Interviewer: Which surface does the nanobody cover on this target, a type II toxin-antitoxin system RelE/ParE family toxin from Actinomycetes?

The target sequence is: MSYRPTLTGRALNQFYDLQQDAAAYRALMERLLRLVEEPWDAWPVQPPAGEPKFREAHFGEHGNGLISFYVDDATETVRIFNLVWIA

The starting nanobody is: EVQLVESGGGVVQPGGSLRLSCAASGFPLSTSSSSWYRQAAGIERELIASIFRSGFTQYVDSVKGRFTISRDNSENTMYLQMNSLRAEDTGLYYCAKLDLVPLPSPDDSLLYFYWGQGTLVTVSS

In silico complex, binder last:
């Protein structure tokens, strides 16, 4: 079952900025396709015991991208709150 | 209802050409960003080309110079012209549309993908 990704706060502006860079946008789109199918296949941002809901993952061929998000299983939503690309 | 329908796939020899079409209905292509993806057996879908609302285009390196994405707004159809085809271009080709939908929450926008059913391209020697 696919999760619904949302862009929260500054992540929306970061998304538009990434569209300016072809490599960044391509890498982000490919990562998003995997994210919505397997949101828990990522590292915890603040690793408490159990299954932390705050996740992060690198993306891009050289790990140039970082996507940070919150997994809400109750609504089947992935709330993306940070997107970083280092060219 | 948003629909994307691909056509134009087939069998072609290496070095050959094909032109794929993506007929859109339920929305104008001119108001959205649209893309072509491809998927070879056992591999994840790969973004290969995009055309943005502005008409600006982007390509992955492996197809740059060989493939051309274009859009005909009067026919509401997107195209992928594929030249100098290689065996590694074999796969199922999808057109896709990405929407950003504002949610009632003022800070959230939903990312939503629409996909066609795909058209098969086989490049065989």
């Amino acid at each position: 079952m696919s999760y619904r990704p949302t862009l929260t706060g500054r992540a929306l502006n970061q998304f538009y900025d990434l569209q300016q860079d072809a490599a960044a946008y391509r890498a982000l789109m490919e990562r998003l396709l995997r994210l919505v199918e397997e949101p828990w296949d990522a590292w915890p941002v603040q690793p408490p015991a159990g299954e932390p809901k705050f996740r992060e993952a690198h993306f891009g061929e050289h790990g140039n991208g970082l996507i940070s998000f919150y997994v809400d299983d109750a609504t089947e939503t992935v709330r993306i709150f940070n997107l970083v690309w280092i060219a | 209802e948003v629909q994307l329908v691909e056509s134009g796939g087939g069998v072609v020899q290496p070095g050959g050409s094909l032109r794929l079409s993506c007929a859109a209905s339920g929305f104008p292509l001119s108001t959205s960003s649209s893309s072509w993806y491809r998927q070879a057996a056992g591999i994840e879908r790969e973004l290969i080309a995009s055309i943005f609302r502005s008409g600006f285009t982007q390509y992955v390196d492996s197809v740059k110079g060989r493939f051309t994405i274009s859009r005909d707004n009067s026919e509401n159809t997107m195209y992928l012209q594929m030249n100098s085809l290689r065996a590694e271009d074999t796969g199922l080709y999808y057109c896709a549309k990405l929407d950003l939908v504002p949610l009632p929450s003022p800070d959230d926008s939903l990312l939503y993908f629409y996909w066609g059913q795909g058209t098969l391209v086989t490049v065989s020697s």

Designer: It covers a helical face and a neighbouring strand. The binder's framework and CDR2 lie against the helical stretch from target Gln19 to Arg34. CDR3 reaches target Leu12, Phe15 and Tyr16, and pairs backbone to backbone with the strand at target Pro5 and Leu7. Numbering is sequential along each chain, with no antibody scheme. All structures here are predictions, and every outcome comes from scoring their interfaces, not from measurement.

Interviewer: The first step is S50Q/Y59I. What do these CDR2 residues touch, and what happens?

Designer: Ser50 grazes target Tyr25, and Tyr59 has no consistent contact. The variant ranks far lower, so the start remains the current lead. No reliable complex is predicted, which leaves the two effects unresolved.

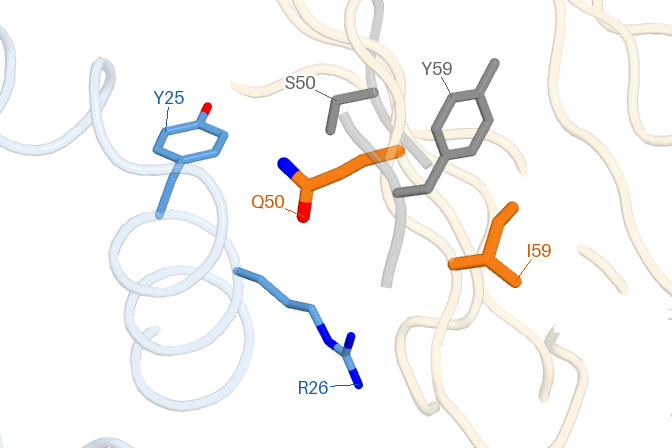
S50Q/Y59I is shown near target Tyr25 and Arg26, with old side chains gray, new ones orange and target residues blue. Throughout, dashed lines are the polar contacts of just the one model drawn; the text goes by what most predictions agree on, which may be fewer bonds.

Interviewer: What about F113L in CDR3?

Designer: Phe113 only brushes target Met29 and Leu33. The replacement ranks higher and becomes the current lead. Leu113 settles against Met29, while binder Leu98 loses that contact and binder Leu111 loses target Leu7. Leucine may fit the flexible methionine more easily in this version of the loop.

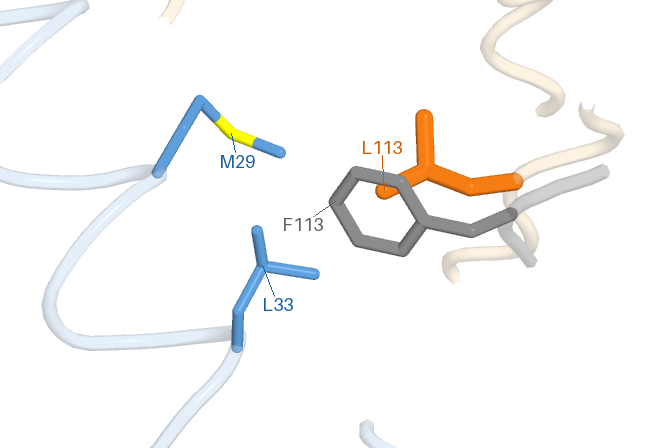
F113L is shown beside target Met29 and Leu33.

Interviewer: And Q58Y in CDR2?

Designer: Gln58 hydrogen-bonds to the backbone of target Gln19 and Gln20 and rests on Ala22. Tyrosine is far inferior by the score, with no dependable pose. A bulky ring probably cannot reproduce the amide's close approach to that backbone.

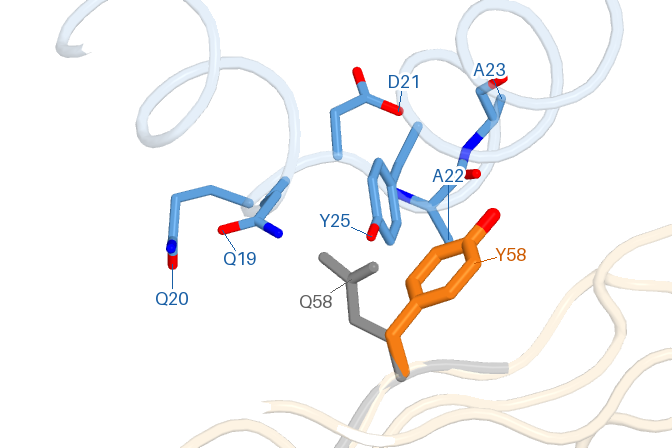
Q58Y is laid onto the earlier pose near target Gln19, Gln20 and Ala22.

Interviewer: How does F52N/S109D fare?

Designer: Phe52 in CDR2 lies against target Gln19 and Tyr25. Ser109 in CDR3 pairs with the backbone of target Leu7 and touches Leu12. This step ranks far lower and gives no trustworthy complex. Losing aromatic packing could be responsible, as could placing a charge beside leucines.

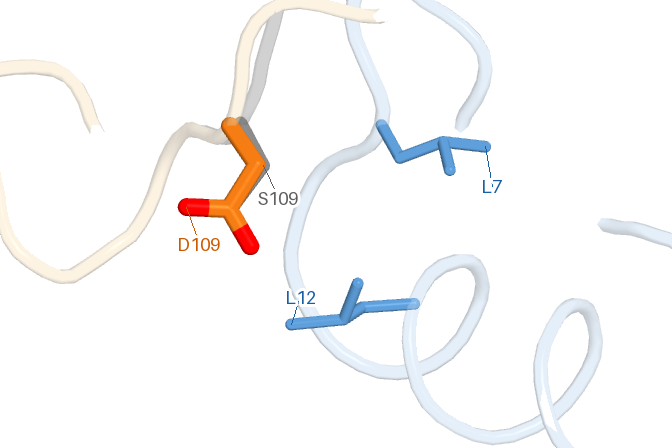
S109D is shown with target Leu7 and Leu12.

Interviewer: What comes of L98I/L110H, both in CDR3?

Designer: Leu98 contacts target Phe15, while Leu110 skims target Arg4, Pro5 and Thr6. The pair ranks far below the current lead. Its placement is uncertain, so contacts cannot say which replacement matters.

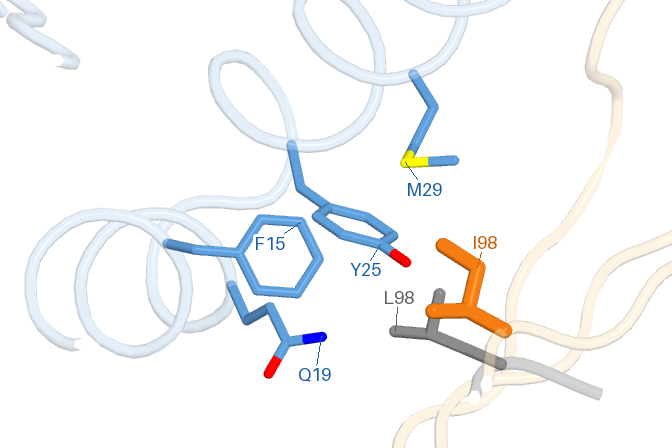
L98I is shown among target Phe15, Gln19, Tyr25 and Met29.

Interviewer: And S50V/Q58F in CDR2?

Designer: Ser50 lightly touches target Tyr25, and Gln58 bonds to the target backbone at Gln19 and Gln20. By the score this is greatly inferior, and no clear pose emerges. Phenylalanine's side chain cannot make those bonds, which fits the tyrosine result, though valine may contribute.

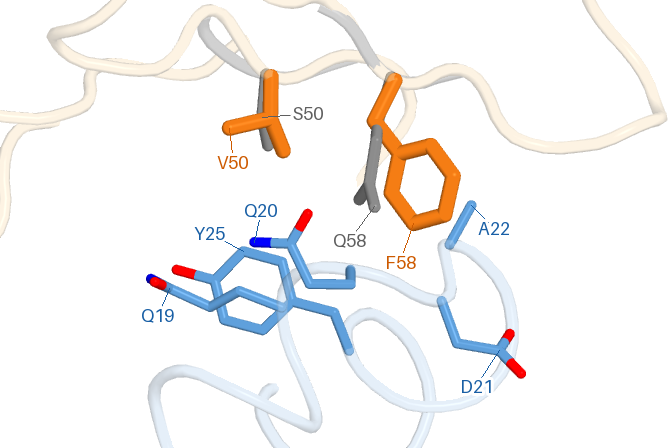
S50V/Q58F is laid onto the earlier pose near target Gln19, Ala22 and Tyr25.

Interviewer: What does D108Y do in CDR3?

Designer: Asp108 touches and hydrogen-bonds to target Thr8 and forms a salt bridge with target Arg79. The replacement ranks much lower. Tyr108 hydrogen-bonds to Arg79, but the charge pairing and Thr8 contacts are gone, suggesting that a compact acid suits this spot.

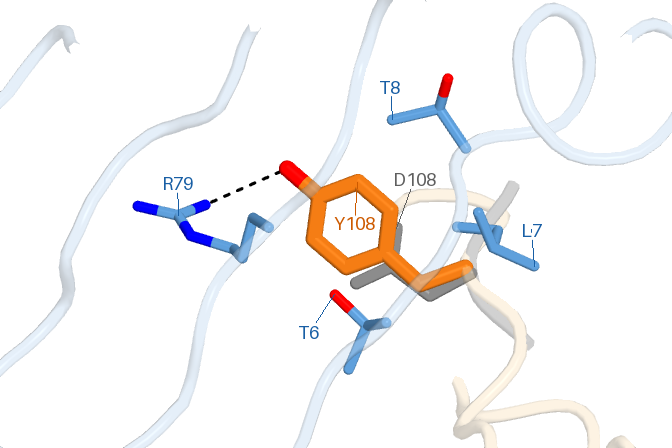
D108Y is shown with target Thr6, Thr8 and Arg79.

Interviewer: How about L98K/L111V in the same loop?

Designer: Leu98 leans on target Phe15. Leu111 pairs with the backbone of target Pro5 and nestles among Pro5, Phe15 and Leu32. The result is far inferior by the score, without a credible pose. Lysine may bring charge into a nonpolar patch, and valine may be too short to fill leucine's place.

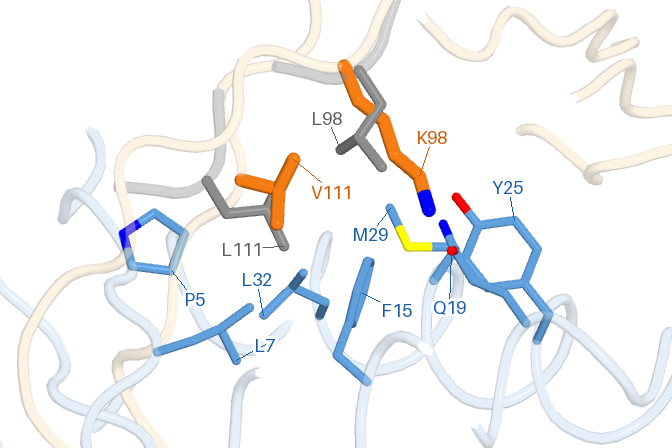
L98K/L111V is laid onto the earlier pose near target Pro5, Phe15 and Leu32.

Interviewer: What happens with Q58F/D108I?

Designer: Gln58 bonds to the target's helical backbone, and Asp108 engages target Thr8 and Arg79. This variant ranks far lower and cannot be placed reliably. Both polar side chains become nonpolar, so the drop plausibly reflects the same losses as the single replacements at these positions.

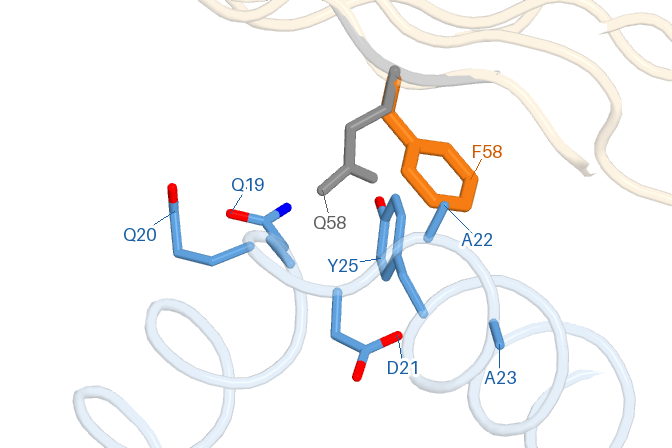
Q58F is laid onto the earlier pose beside target Gln19, Gln20 and Ala22.

Interviewer: And L100I/S109Y in CDR3?

Designer: Leu100 covers target Leu12, Phe15 and Tyr16, while Ser109 pairs with target Leu7 and touches Leu12. The combination is superior by the score and becomes the current lead. Both new residues keep those contacts, binder Leu103 gains target Thr6, and binder Leu111 regains target Leu7. The loop may sit better along the strand, though neither replacement can be credited alone.

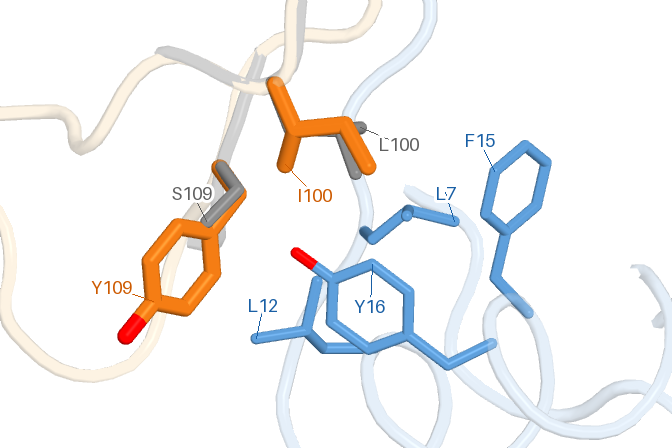
L100I/S109Y is shown with target Leu7, Leu12, Phe15 and Tyr16.

Interviewer: From there, what does L98R/Y109F give?

Designer: Leu98 still meets target Phe15, and Tyr109 contacts target Leu7 and Leu12. The step ranks far lower, with no convincing complex. Since phenylalanine could keep the backbone bond, arginine's charge beside Phe15 seems the likelier cause, but it is not isolated.

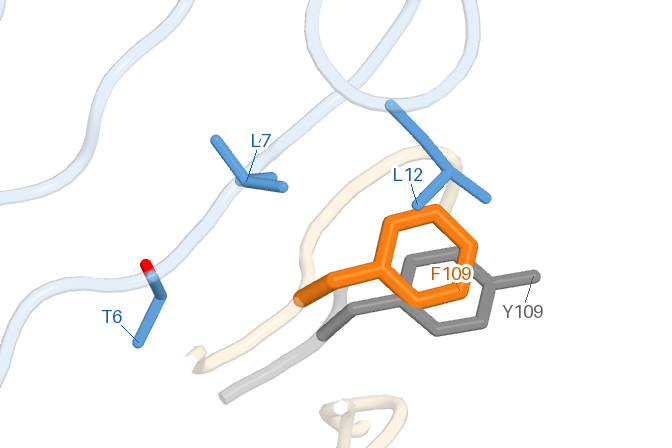
Y109F is laid onto the earlier pose near target Thr6, Leu7 and Leu12.

Interviewer: What about L98I/L103Y?

Designer: These CDR3 leucines rest on target Phe15 and Thr6, respectively. The score puts the variant far lower. Each new residue keeps its partner, but binder Asp108 loses a hydrogen bond to target Thr6 and binder Leu113 leaves target Met29. Altered branching or added bulk may shift the loop.

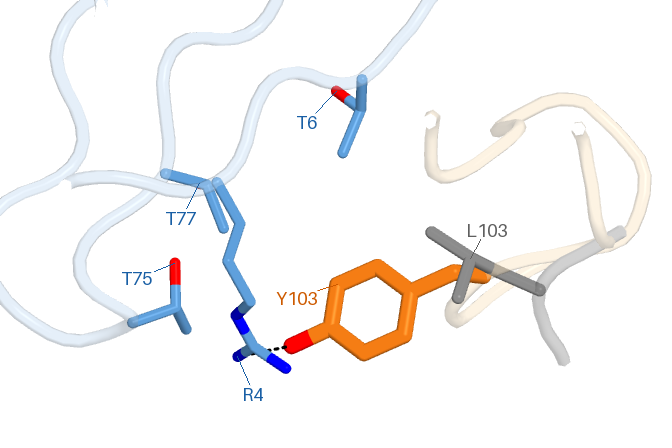
L103Y is shown near target Arg4, Thr6, Thr75 and Thr77.

Interviewer: And L113Y?

Designer: Leu113 sits against target Met29. Tyrosine ranks lower, so leucine stays. Tyr113 keeps the contact, and framework Leu47 even gains packing with target Met29 and a backbone hydrogen bond to target Glu30. The contacts do not explain the drop, although a hydroxyl may suit this nonpolar patch poorly.

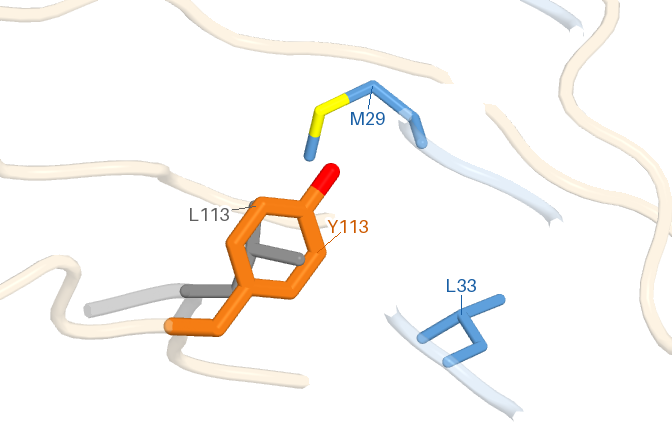
L113Y is shown beside target Met29 and Leu33.

Interviewer: How does S50F/I100F compare?

Designer: Ser50 just reaches target Tyr25, and Ile100 lies across target Leu12, Phe15 and Tyr16. The pair is much inferior by the score and has no well-defined pose. Either new ring might crowd the interface.

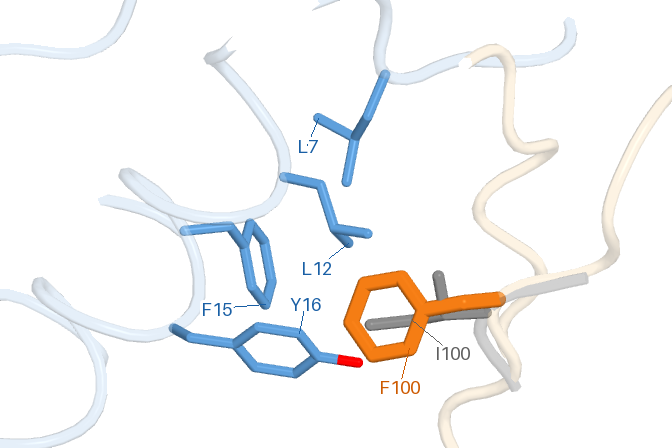
I100F is shown with target Leu7, Leu12, Phe15 and Tyr16.

Interviewer: What follows from Y112Q/L113F in CDR3?

Designer: Tyr112 has no lasting target contact, and Leu113 touches target Met29. This step ranks higher and is carried forward as the current lead. Gln112 also makes no steady contact, but Phe113 spans target Met29, Leu32 and Leu33. Binder Asp107 and Tyr109 gain target Thr8, and Asp107 adds a backbone hydrogen bond to target Arg79. Meanwhile, binder Ile100 loses target Phe15 and Tyr16, and binder Leu103 loses target Thr6. Phenylalanine ranks below leucine in the starting background, so its fit probably depends on the surrounding loop.

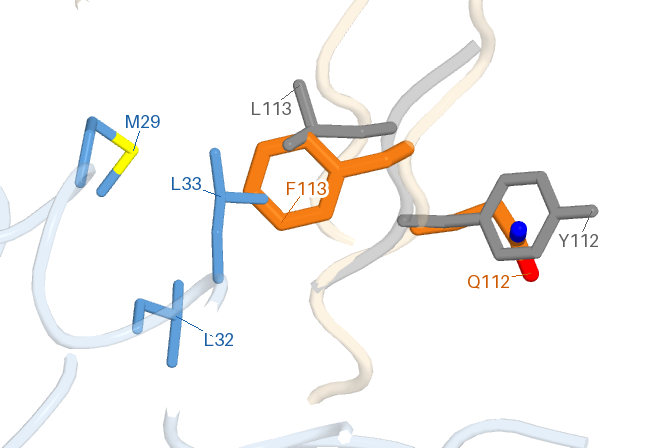
Y112Q/L113F is shown with target Met29, Leu32 and Leu33.

Interviewer: And Q58N?

Designer: Gln58 now bonds to the backbone of target Gln19 and touches Ala22. The variant ranks about level, and the current lead keeps glutamine. Asn58 makes the same contacts, suggesting that the amide matters more than its exact reach.

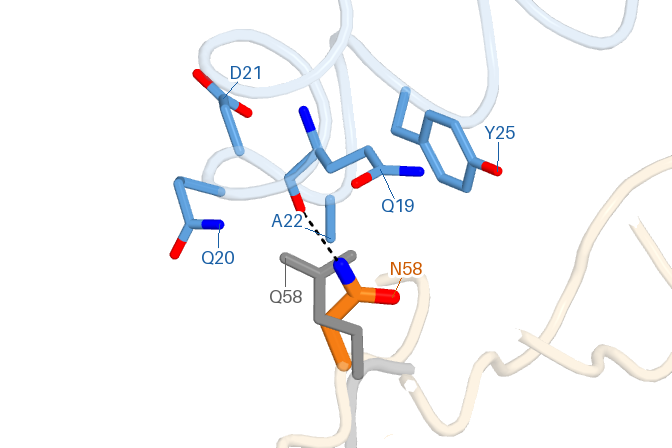
Q58N is shown near target Gln19, Gln20 and Ala22.

Interviewer: What is the effect of Y59W/L111E?

Designer: Tyr59 grazes target Ala22. Leu111 pairs with the backbone of target Pro5 and fits against Pro5, Leu7 and Phe15. The variant ranks far lower, with its position unresolved. Burying glutamate among nonpolar residues is probably costly, though tryptophan could also interfere.

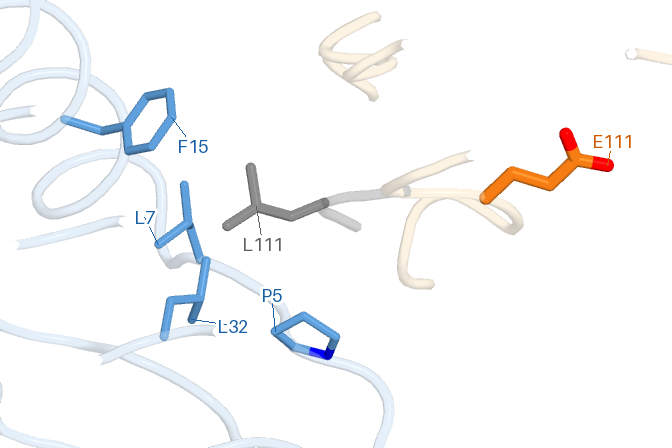
L111E is laid onto the earlier pose among target Pro5, Leu7, Phe15 and Leu32.

Interviewer: How about I100W?

Designer: Ile100 touches target Leu12. Tryptophan is far inferior by the score. It keeps Leu12 and adds packing and a hydrogen bond with target Tyr16, so the contacts alone do not explain the result. Its bulk may strain the loop.

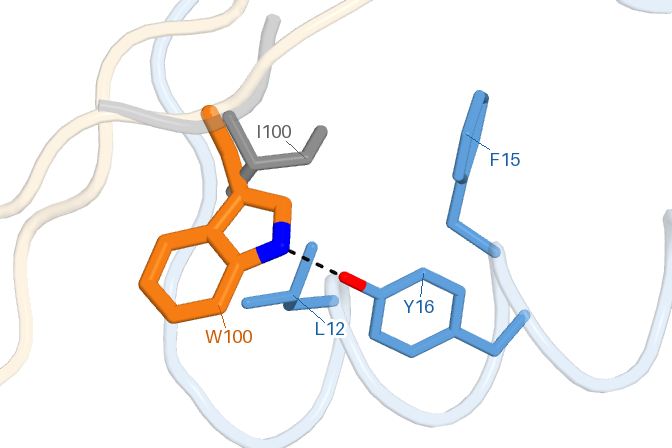
I100W is shown with target Leu12, Phe15 and Tyr16.

Interviewer: And P28T/L110E?

Designer: Pro28 in CDR1 has no stable contact, and Leu110 skims target Arg4, Pro5 and Thr6. The ranking is essentially unchanged, so neither replacement is kept. Thr28 gains no partner, while Glu110 lies against target Arg4 and Thr6 and forms a salt bridge with Arg4. Binder Ile100 regains target Phe15 and Tyr16, but binder Asp108 loses its bond to target Thr6. The gains and losses may cancel.

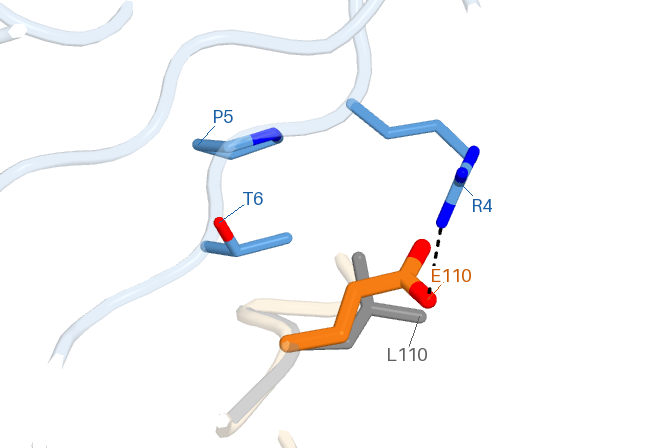
L110E is shown beside target Arg4, Pro5 and Thr6.

Interviewer: Which design ranks highest overall?

Designer: The one carrying L100I/S109Y/Y112Q, with binder position 113 back at its original phenylalanine. It ranks far higher than the start, and its interface is predicted with confidence.

Its sequence is: EVQLVESGGGVVQPGGSLRLSCAASGFPLSTSSSSWYRQAAGIERELIASIFRSGFTQYVDSVKGRFTISRDNSENTMYLQMNSLRAEDTGLYYCAKLDIVPLPSPDDYLLQFYWGQGTLVTVSS

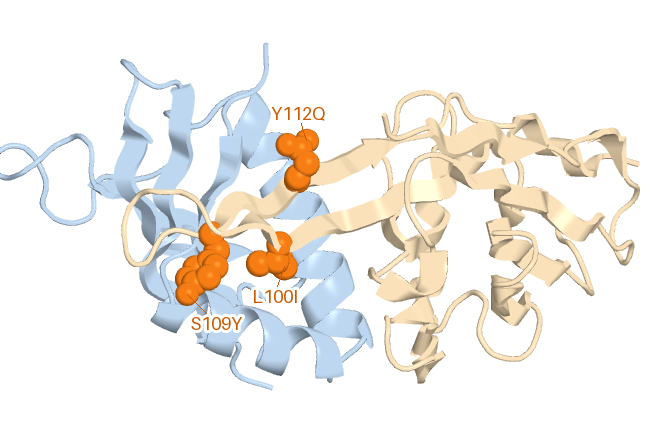
The whole final complex is shown with the target pale blue, the binder pale orange and the side chains that differ from the start as orange spheres.

Interviewer: So what does this target want from a binder?

Designer: The predictions favor a CDR3 that pairs with the target strand through the backbones of binder residues 109 and 111, with well-fitted nonpolar side chains around it. Binder Leu111 sits on target Pro5, Leu7 and Phe15, binder Leu98 on target Phe15, and binder Ile100 and Tyr109 on target Leu12. Binder position 113 takes phenylalanine or leucine against target Met29, depending on the rest of the loop.

They also favor two polar anchors: an amide at binder 58 for the backbone of target Gln19, and aspartate at binder 108 for target Arg79. Binder Phe52 covers target Gln19 and Tyr25. Framework Tyr37, Leu47, Val60 and Trp115 line the helical face, and framework Glu44 pairs with target Arg34, though no step varies these framework positions.

The clearest things to avoid, from single replacements, are tyrosine at binder 58, 108 or 113 and tryptophan at 100. Charges at 98 or 111, larger residues at 50 and loss of the ring at 52 also look unfavorable, but that evidence comes only from paired replacements. Extra contacts alone do not ensure stronger predicted binding.